# Tuning a minibinder against a LexA family protein

A tryptophan on a strand near the target's C-terminus was the landmark of this site, with a phenylalanine, a proline-bearing loop and an arginine also lining it. The target was a LexA family protein from Pseudomonadota, and the binder an 88-residue miniprotein. All structures and binding outcomes here were computer predictions, not measurements.

Target sequence: MPLISWVQAGQWAEISKNFDECDAEDWIPCPAGHSKDTFCLRVRGQSMFNPNGAPSFNEGEIIFVDPDRGADHRSCVIVRLDDEREATFKQLIIEGDKKLLHPLNPSWPEQWIYINGNATIMGTVIGKWVPV

Starting binder: GKKEEFEFYFGDGELEKVKEAIEEVKEEAKEEGIDIKVEFLIELKDESSAEIVRKKFKDIDGVTVEFFKGKDDDEYYAKVIVEAKPKQ

Backbone model:
């Protein structure tokens, strides 16, 4: 699986069509089922650090993102908001017909982002590599 | 030898996929000649789902099952732990 940048993740639908091996920072093996377009990101920042439970994502951990896995209530997703080049990392919350983005970190300044046609989900986080 | 550790996420309607993933982990450990540990974190809809998980995975070699409650009273999780070695 290619380890890419957050900018590349925001453009992955186009970039993956002509992706060279040398365009990735690294290539990470994935030991579990995934789609052919699955990619990796290195977690940055603390918005998805969950001190009170699981899952939790520390800065520097490697996450596996599957663009073909459907996102459901409580899925952790890679999403690009309108006017942004880079993708971001949040939990998807579905309440009836409403969709919201939520950081797992209860101390994060912005707790809720309403999705109303202003976001593109780039993929679902299916797992992580835990550095030893 | 080198050891790789992973965590993967599933719902309780996906237990057959977890079973398939266990076999993939064992094959990868054999092919790469390394120890692989994977924790499958399964969100359970209710406490009754825990027995279904226990029965499905209790007799699989190299697999351990643990259960825990999340922060909220209605959050239940199963952790299916696979420790795969190249000679298994």

In the starting model, the binder's first strand paired with the target's strand through backbone hydrogen bonds to Ile126, Lys128 and Val130. Each variant was compared with its parent, the best design up to that point. Substitutions always refer to the binder.

## 1. Glu24Ser

This helix substitution was predicted to be harmless. Glu24 had hydrogen-bonded to the backbone of the target's Gly33, whereas the shorter serine only grazed target Pro31. That bond apparently added little, and the parent was kept.

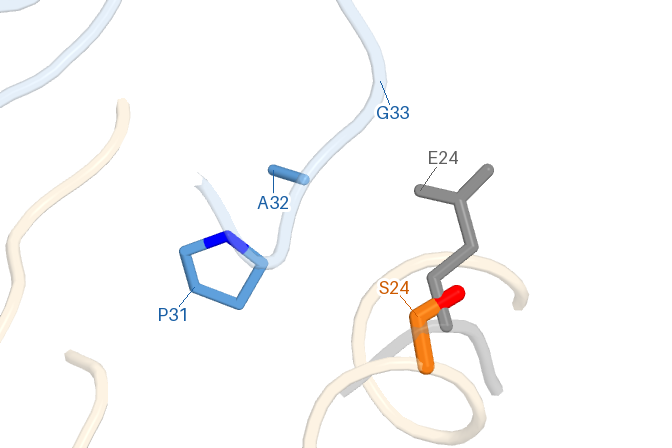
Glu24Ser beside target Pro31, Ala32 and Gly33, with the old side chain gray, the new one orange and the target's residues blue. Each close-up shows one of several predicted models, with close polar atoms joined by dashes; a bond that most other predictions lack is treated as absent in the text.

## 2. Ala21Leu

Leucine at this helix position was also predicted to be neutral. The alanine had brushed the target's Pro31 and Ala32, and leucine settled against Ala32, while binder Asp72 gained a salt bridge to target Arg74. The extra contact brought no clear benefit, so the substitution was dropped.

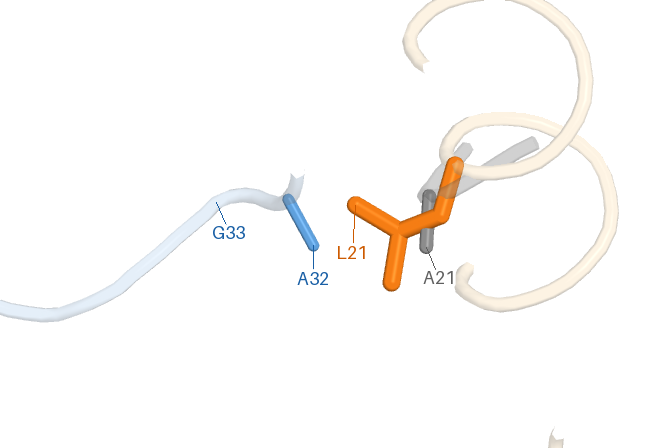
Ala21Leu near target Ala32 and Gly33.

## 3. Phe8Glu

The prediction for this first-strand substitution was severely harmful, and no reliable pose emerged. Phe8 had nestled among the target's Cys30, Pro31, Ala32, Phe64 and Gly127. Glutamate probably failed because it both removed the ring and brought a charge into a nonpolar patch, where it would give up water with little in return.

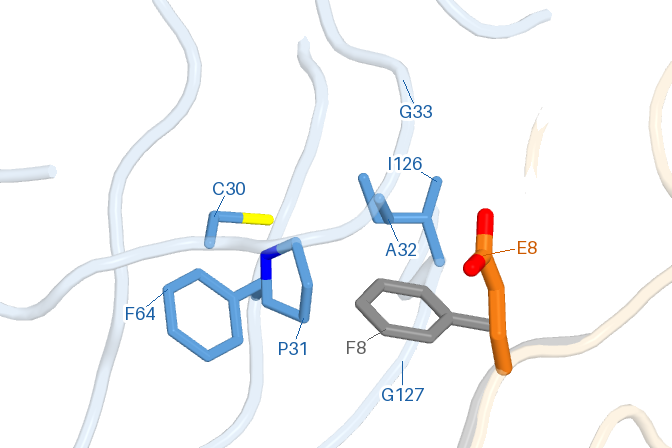
Phe8Glu among target Cys30, Pro31, Ala32, Phe64 and Gly127.

## 4. Phe6Ile/Tyr9Asn/Glu14Asp

Together these were predicted to be very harmful, leaving the binder's placement uncertain. On the first strand, Phe6 had lain against the target's Pro31, Phe64 and Trp129, and Tyr9 against its Pro55, Phe57, Val125, Ile126 and Gly127. Glu14, in a loop, had only skimmed target Arg69. Losing both rings was the likeliest cause, though the blame could not be divided.

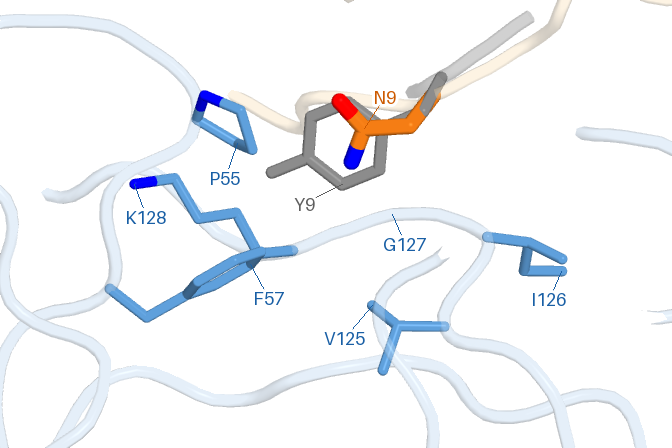
Tyr9Asn beside target Pro55, Phe57 and Val125 to Lys128.

## 5. Tyr9Glu

Even alone, replacing Tyr9 was predicted to be highly harmful. No dependable complex was modelled. Glutamate could in principle keep the backbone bond to target Ile126, so the loss pointed to the side chain: a carboxylate is a poor stand-in for a ring resting on the target's Pro55 and Phe57.

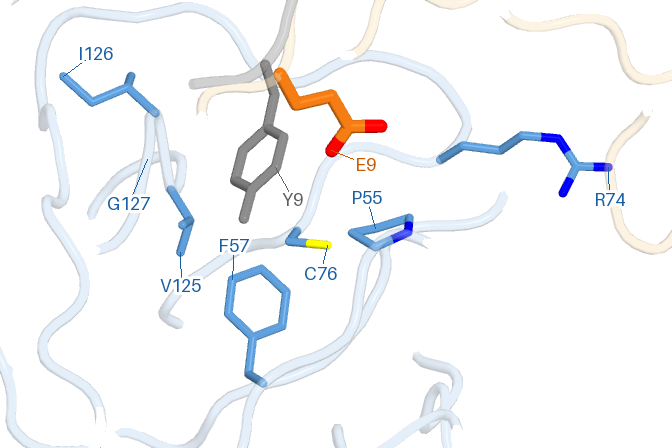
Tyr9Glu near target Pro55, Phe57 and Ile126.

## 6. Gly70Asn

This third-strand substitution was predicted to be helpful, and the variant became the parent. Glycine had made no lasting contact, but asparagine rested on the target's Ala54 and hydrogen-bonded to its backbone. Nearby, binder Asp72 gained hydrogen bonds to target Asn50 and Asn52, and binder Asp73 a salt bridge to target Arg74, although Tyr9 lost touch with target Val125. A small amide suits exposed loop backbone, and it seemed to draw this edge of the binder into the interface.

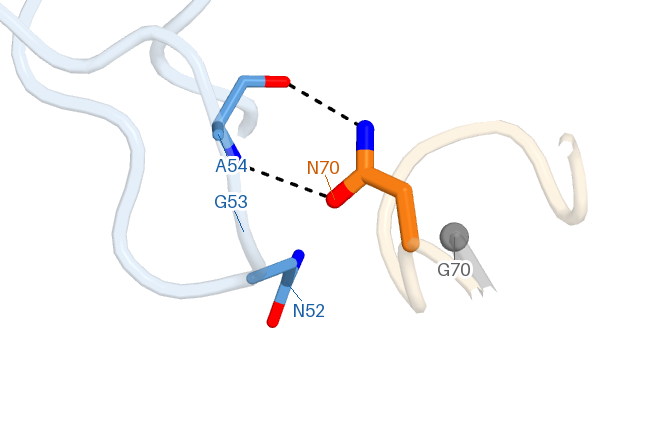
Gly70Asn against target Asn52, Gly53 and Ala54.

## 7. Phe6Met/Val38Glu/Lys71Arg

This trio came out as very harmful in the prediction, with no trustworthy pose. Methionine took away the flat ring that had met the target's Pro31, Phe64 and Trp129. Val38, on the second strand, had lightly touched target Pro31, so glutamate there may have put a charge beside the same nonpolar patch. Lys71, in a loop, had only grazed target Asn52 and kept its charge as arginine, making it the least likely culprit.

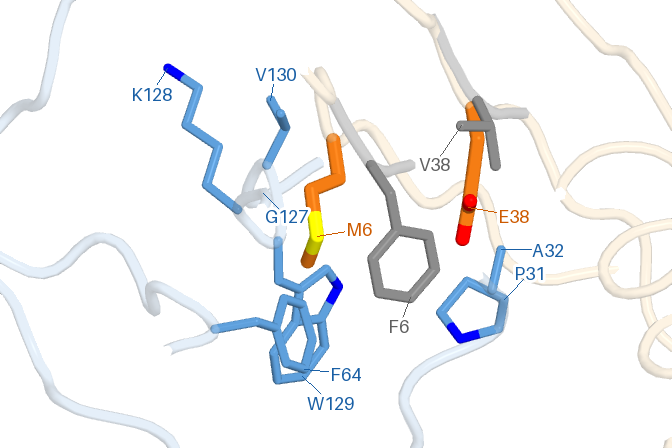
Phe6Met and Val38Glu, laid onto the parent's pose, near target Pro31, Phe64 and Trp129.

## 8. Phe10Tyr/Asp72Asn

The pair was predicted to be harmless and was not adopted. On the first strand, Phe10 had brushed target Arg69, and tyrosine added only glancing contact with target Ala32 and Gly33. In the loop, Asn72 still lay against the target's Asn50 and Asn52 but lacked the aspartate's hydrogen bonds, while Tyr9 regained target Val125. These shifts either mattered little or cancelled out.

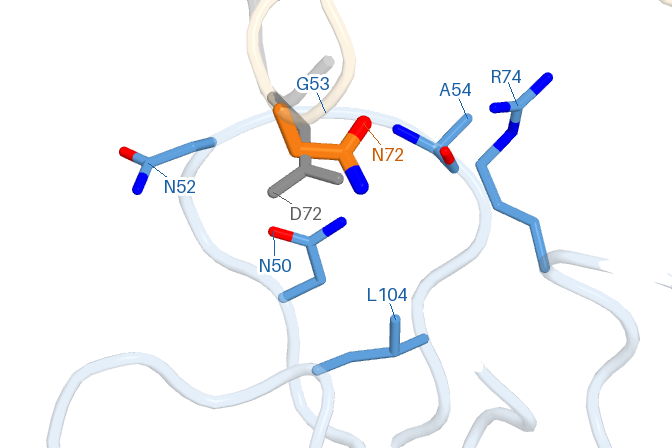
Asp72Asn beside target Asn50 and Asn52.

## 9. Glu7Met/Tyr9Trp/Glu43Arg

A strongly harmful effect was predicted for this combination. Yet Met7 kept its backbone bond and packing with target Lys128, and Trp9 kept the tyrosine's contacts while also reaching Lys128. On the second strand, Arg43 lost the glutamate's faint contact with target Arg74, and binder Asp73 lost its salt bridge to that residue.

The contacts did not explain so large a drop. Removing acids near the target's lysine and arginine may have hurt, as may the bulkier ring.

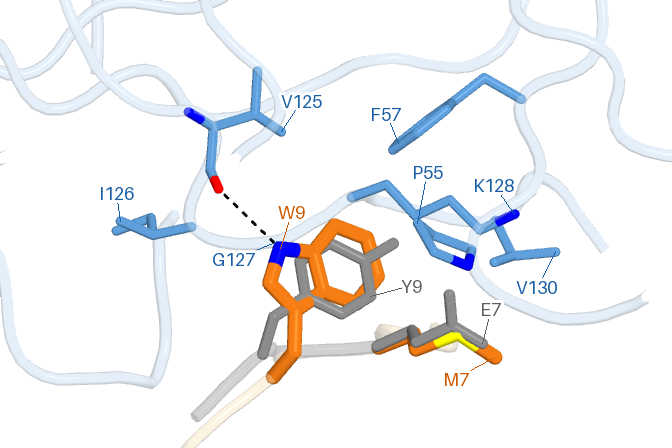
Tyr9Trp and Glu7Met beside target Pro55, Phe57 and Lys128.

## 10. Gly11Arg/Glu75Val

These substitutions were predicted to be helpful, and both were carried forward. Neither position had held a steady contact in the parent. Arg11, on the first strand, now hydrogen-bonded to the backbone of the target's His73, and Val75, on the fourth, leaned on target Arg74, whose long side chain offers some nonpolar surface.

Elsewhere, binder Glu7 gained a salt bridge to target Lys128, Tyr9 met target Val125 and Phe68 met target Ala54. Phe8 lost contact with target Ile126, and binder Asp72 its backbone bond to target Asn52. Either substitution could have driven the gain.

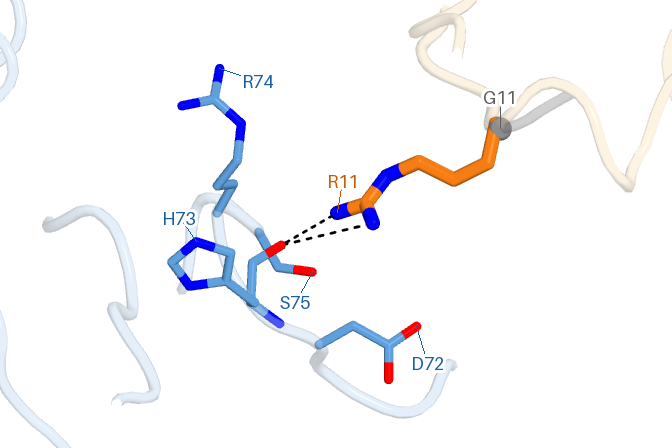
Gly11Arg next to target His73, Arg74 and Ser75.

## 11. Glu4Gln/Phe6His/Phe68Met

This set was predicted to be harmful and was discarded. Glu4, early in the first strand, had lain against the target's Trp129 and hydrogen-bonded to it, whereas glutamine merely grazed target Pro29. His6 kept the phenylalanine's partners, though with a smaller, more polar ring. Met68, on the third strand, hardly reached target Ala54, and Phe8 slipped off target Phe64. Thinner nonpolar packing plausibly outweighed the new hydrogen bonds from binder Lys71 and Tyr77 to the target's Asn52 and Ala54.

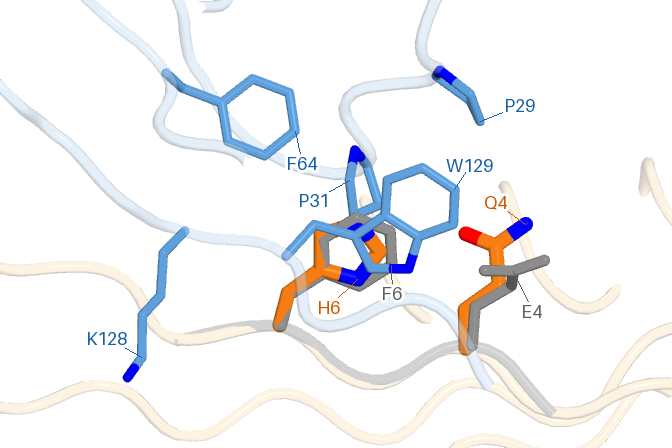
Phe6His and Glu4Gln near target Pro29, Pro31, Phe64 and Trp129.

## 12. Glu5Lys/Phe68Glu

Harmful was again the prediction, so the parent stayed. Lys5 preserved the first strand's backbone bond to target Val130 and added packing there. Glu68, however, gave up most of the phenylalanine's contact with target Ala54, and Tyr9 lost target Pro55. New contacts from binder Leu41, Glu43 and Asp72 did not compensate. Position 68 was the likelier cause, since both variants that removed its ring fared worse, but neither tested it alone.

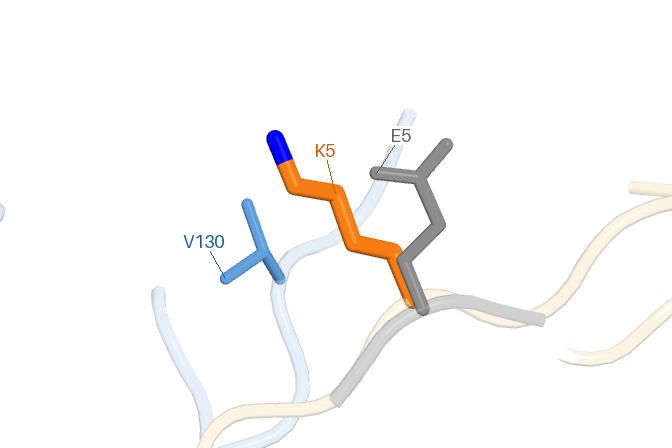
Glu5Lys beside target Val130.

## 13. Tyr9Arg/Glu14Lys/Lys71Glu

The modelled effect was severely harmful, and no convincing pose remained. The charge reversals at loop positions 14 and 71 involved residues that had scarcely touched target Arg69 and Asn52, respectively. Suspicion therefore fell mainly on Arg9, which replaced the ring on the target's Pro55 and Phe57 with a flexible, charged chain.

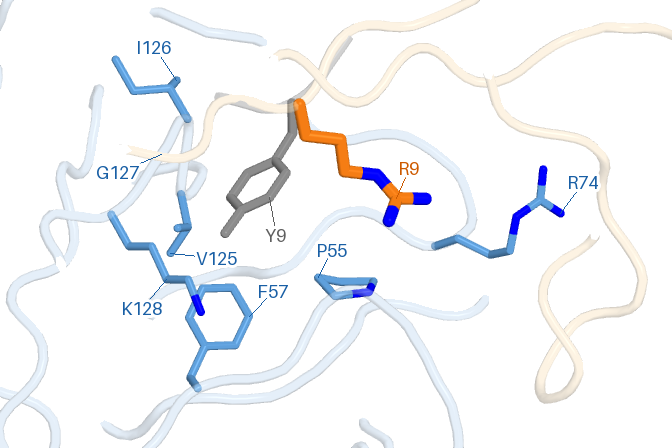
Tyr9Arg near target Pro55, Phe57 and Arg74.

## 14. Asp12Gln/Glu28Phe/Asp72Asn

This combination was predicted to be helpful, and it became the parent. In the helix, Glu28 had touched only Pro31 of the target, while phenylalanine spread across Pro29, Cys30 and Pro31. Binder Ile36 also closed onto Pro31. Asn72 traded a hydrogen bond to target Asn50 for a backbone bond to target Asn52, and Glu7 lost its salt bridge to target Lys128. Loop position 12 made no steady contact before or after.

Phe28 was the most plausible contributor, because aromatic rings stack well on proline and Asp72Asn had appeared in a neutral variant earlier. It was not isolated, however.

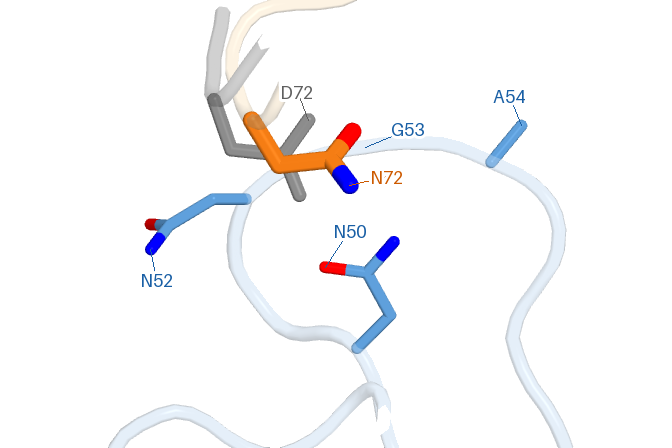
Asp72Asn beside target Asn50, Asn52, Gly53 and Ala54.

## 15. Glu5Arg/Ile36Leu

These were predicted to be harmless but were not retained. Arg5 kept both the backbone bond to target Val130 and the packing on target Val132. Leu36, on the second strand, drew back from target Pro31, while Phe8 and Asn70 lost packing on target Phe64 and Ala54, respectively. Why those losses cost so little was unclear.

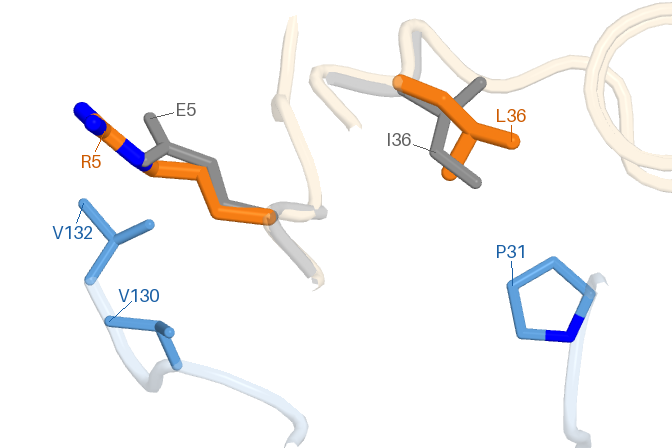
Glu5Arg and Ile36Leu with target Pro31, Val130 and Val132.

## 16. Phe6Asn/Tyr9Val

This double substitution was predicted to be extremely harmful, with no reliable placement of the binder. Asparagine was small and polar for the patch around target Phe64 and Trp129. Valine favors strands, but was probably too short to cover the target's Pro55 and Phe57 as tyrosine had.

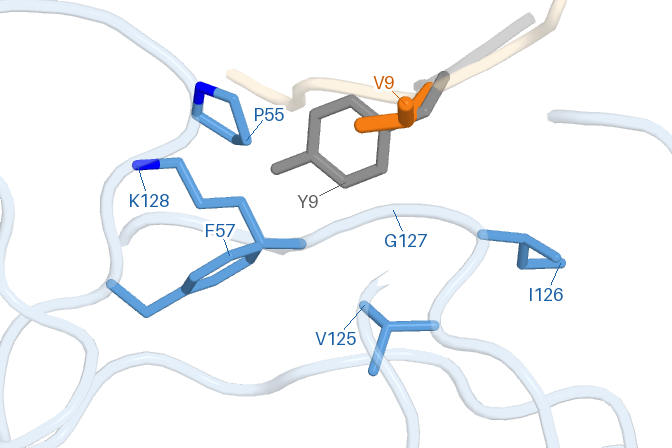
Tyr9Val beside target Pro55, Phe57 and Val125 to Lys128.

## 17. Glu5Arg/Glu27Gln

The prediction here was neutral, and the parent stood. Arg5 lost contact with target Val132 but held the backbone bond to Val130, which needs no particular side chain. Helix position 27 stayed clear of the target as either residue.

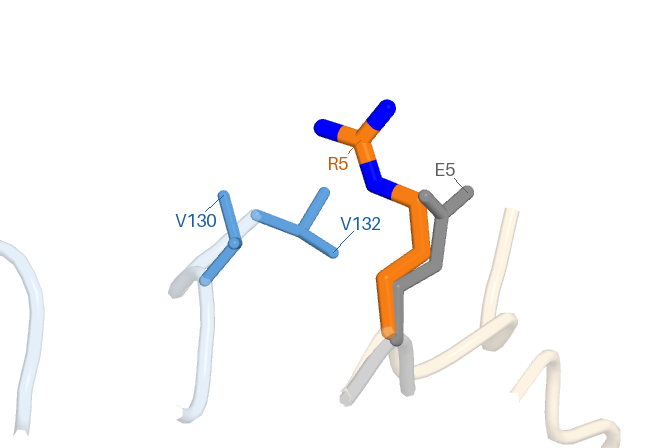
Glu5Arg near target Val130 and Val132.

## 18. Glu5Arg/Ile34Val

This pairing was likewise predicted to be harmless, and was not kept. Arg5 again held the bond to target Val130 without touching Val132, and Glu4 lost its packing on target Trp129. Loop position 34 made no steady contact with either side chain, so trimming it apparently mattered little.

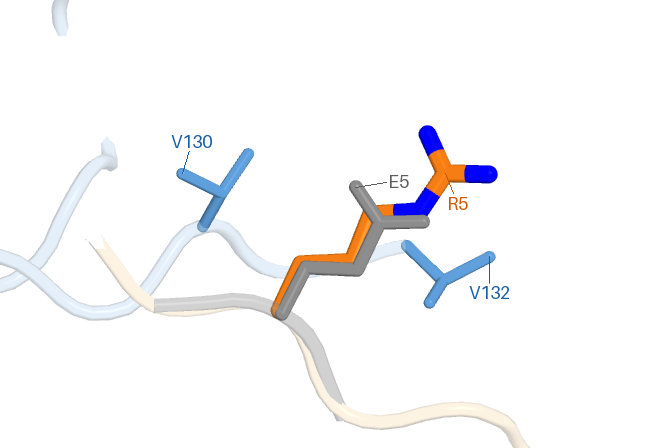
Glu5Arg alongside target Val130 and Val132.

## What the target wanted from a binder

The best design was variant 14, carrying Gly11Arg/Asp12Gln/Glu28Phe/Gly70Asn/Asp72Asn/Glu75Val. It had a confidently modelled interface and was predicted to bind far better than the starting design.

Final binder: GKKEEFEFYFRQGELEKVKEAIEEVKEFAKEEGIDIKVEFLIELKDESSAEIVRKKFKDIDGVTVEFFKNKNDDVYYAKVIVEAKPKQ

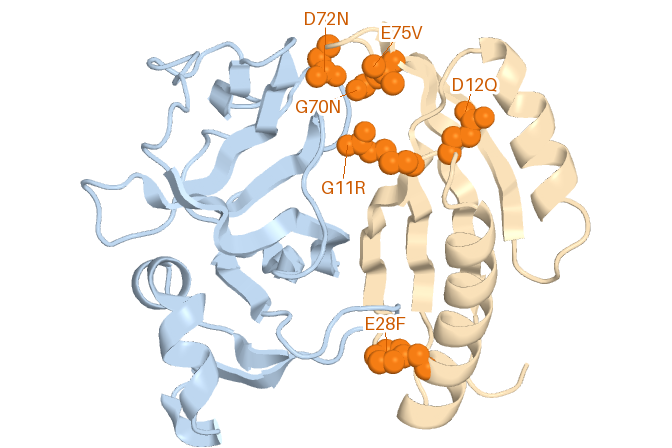
The final complex, with the target pale blue, the binder pale orange and the side chains that differ from the start as orange spheres.

The predictions favored a binder strand paired with the target's Ile126, Lys128 and Val130 and carrying aromatic side chains: Phe6 against target Pro31, Phe64 and Trp129, Phe8 on the target's Cys30 to Ala32 and Phe64, and Tyr9 on target Pro55 and Phe57. Every variant that changed one of these fared worse, although only positions 8 and 9 were tested alone.

Around that core, they favored a small amide at binder position 70 to meet the backbone of target Ala54. Less certainly, they favored rings at 28 and 68, valine at 75 against target Arg74, and arginine at 11, which bonded to target His73 and Ser75 despite the like charge of Arg74 nearby. Binder positions 5, 21, 24, 27 and 34 tolerated the changes seen in neutral variants. The main things to avoid were shrinking the core rings and putting charge in their place.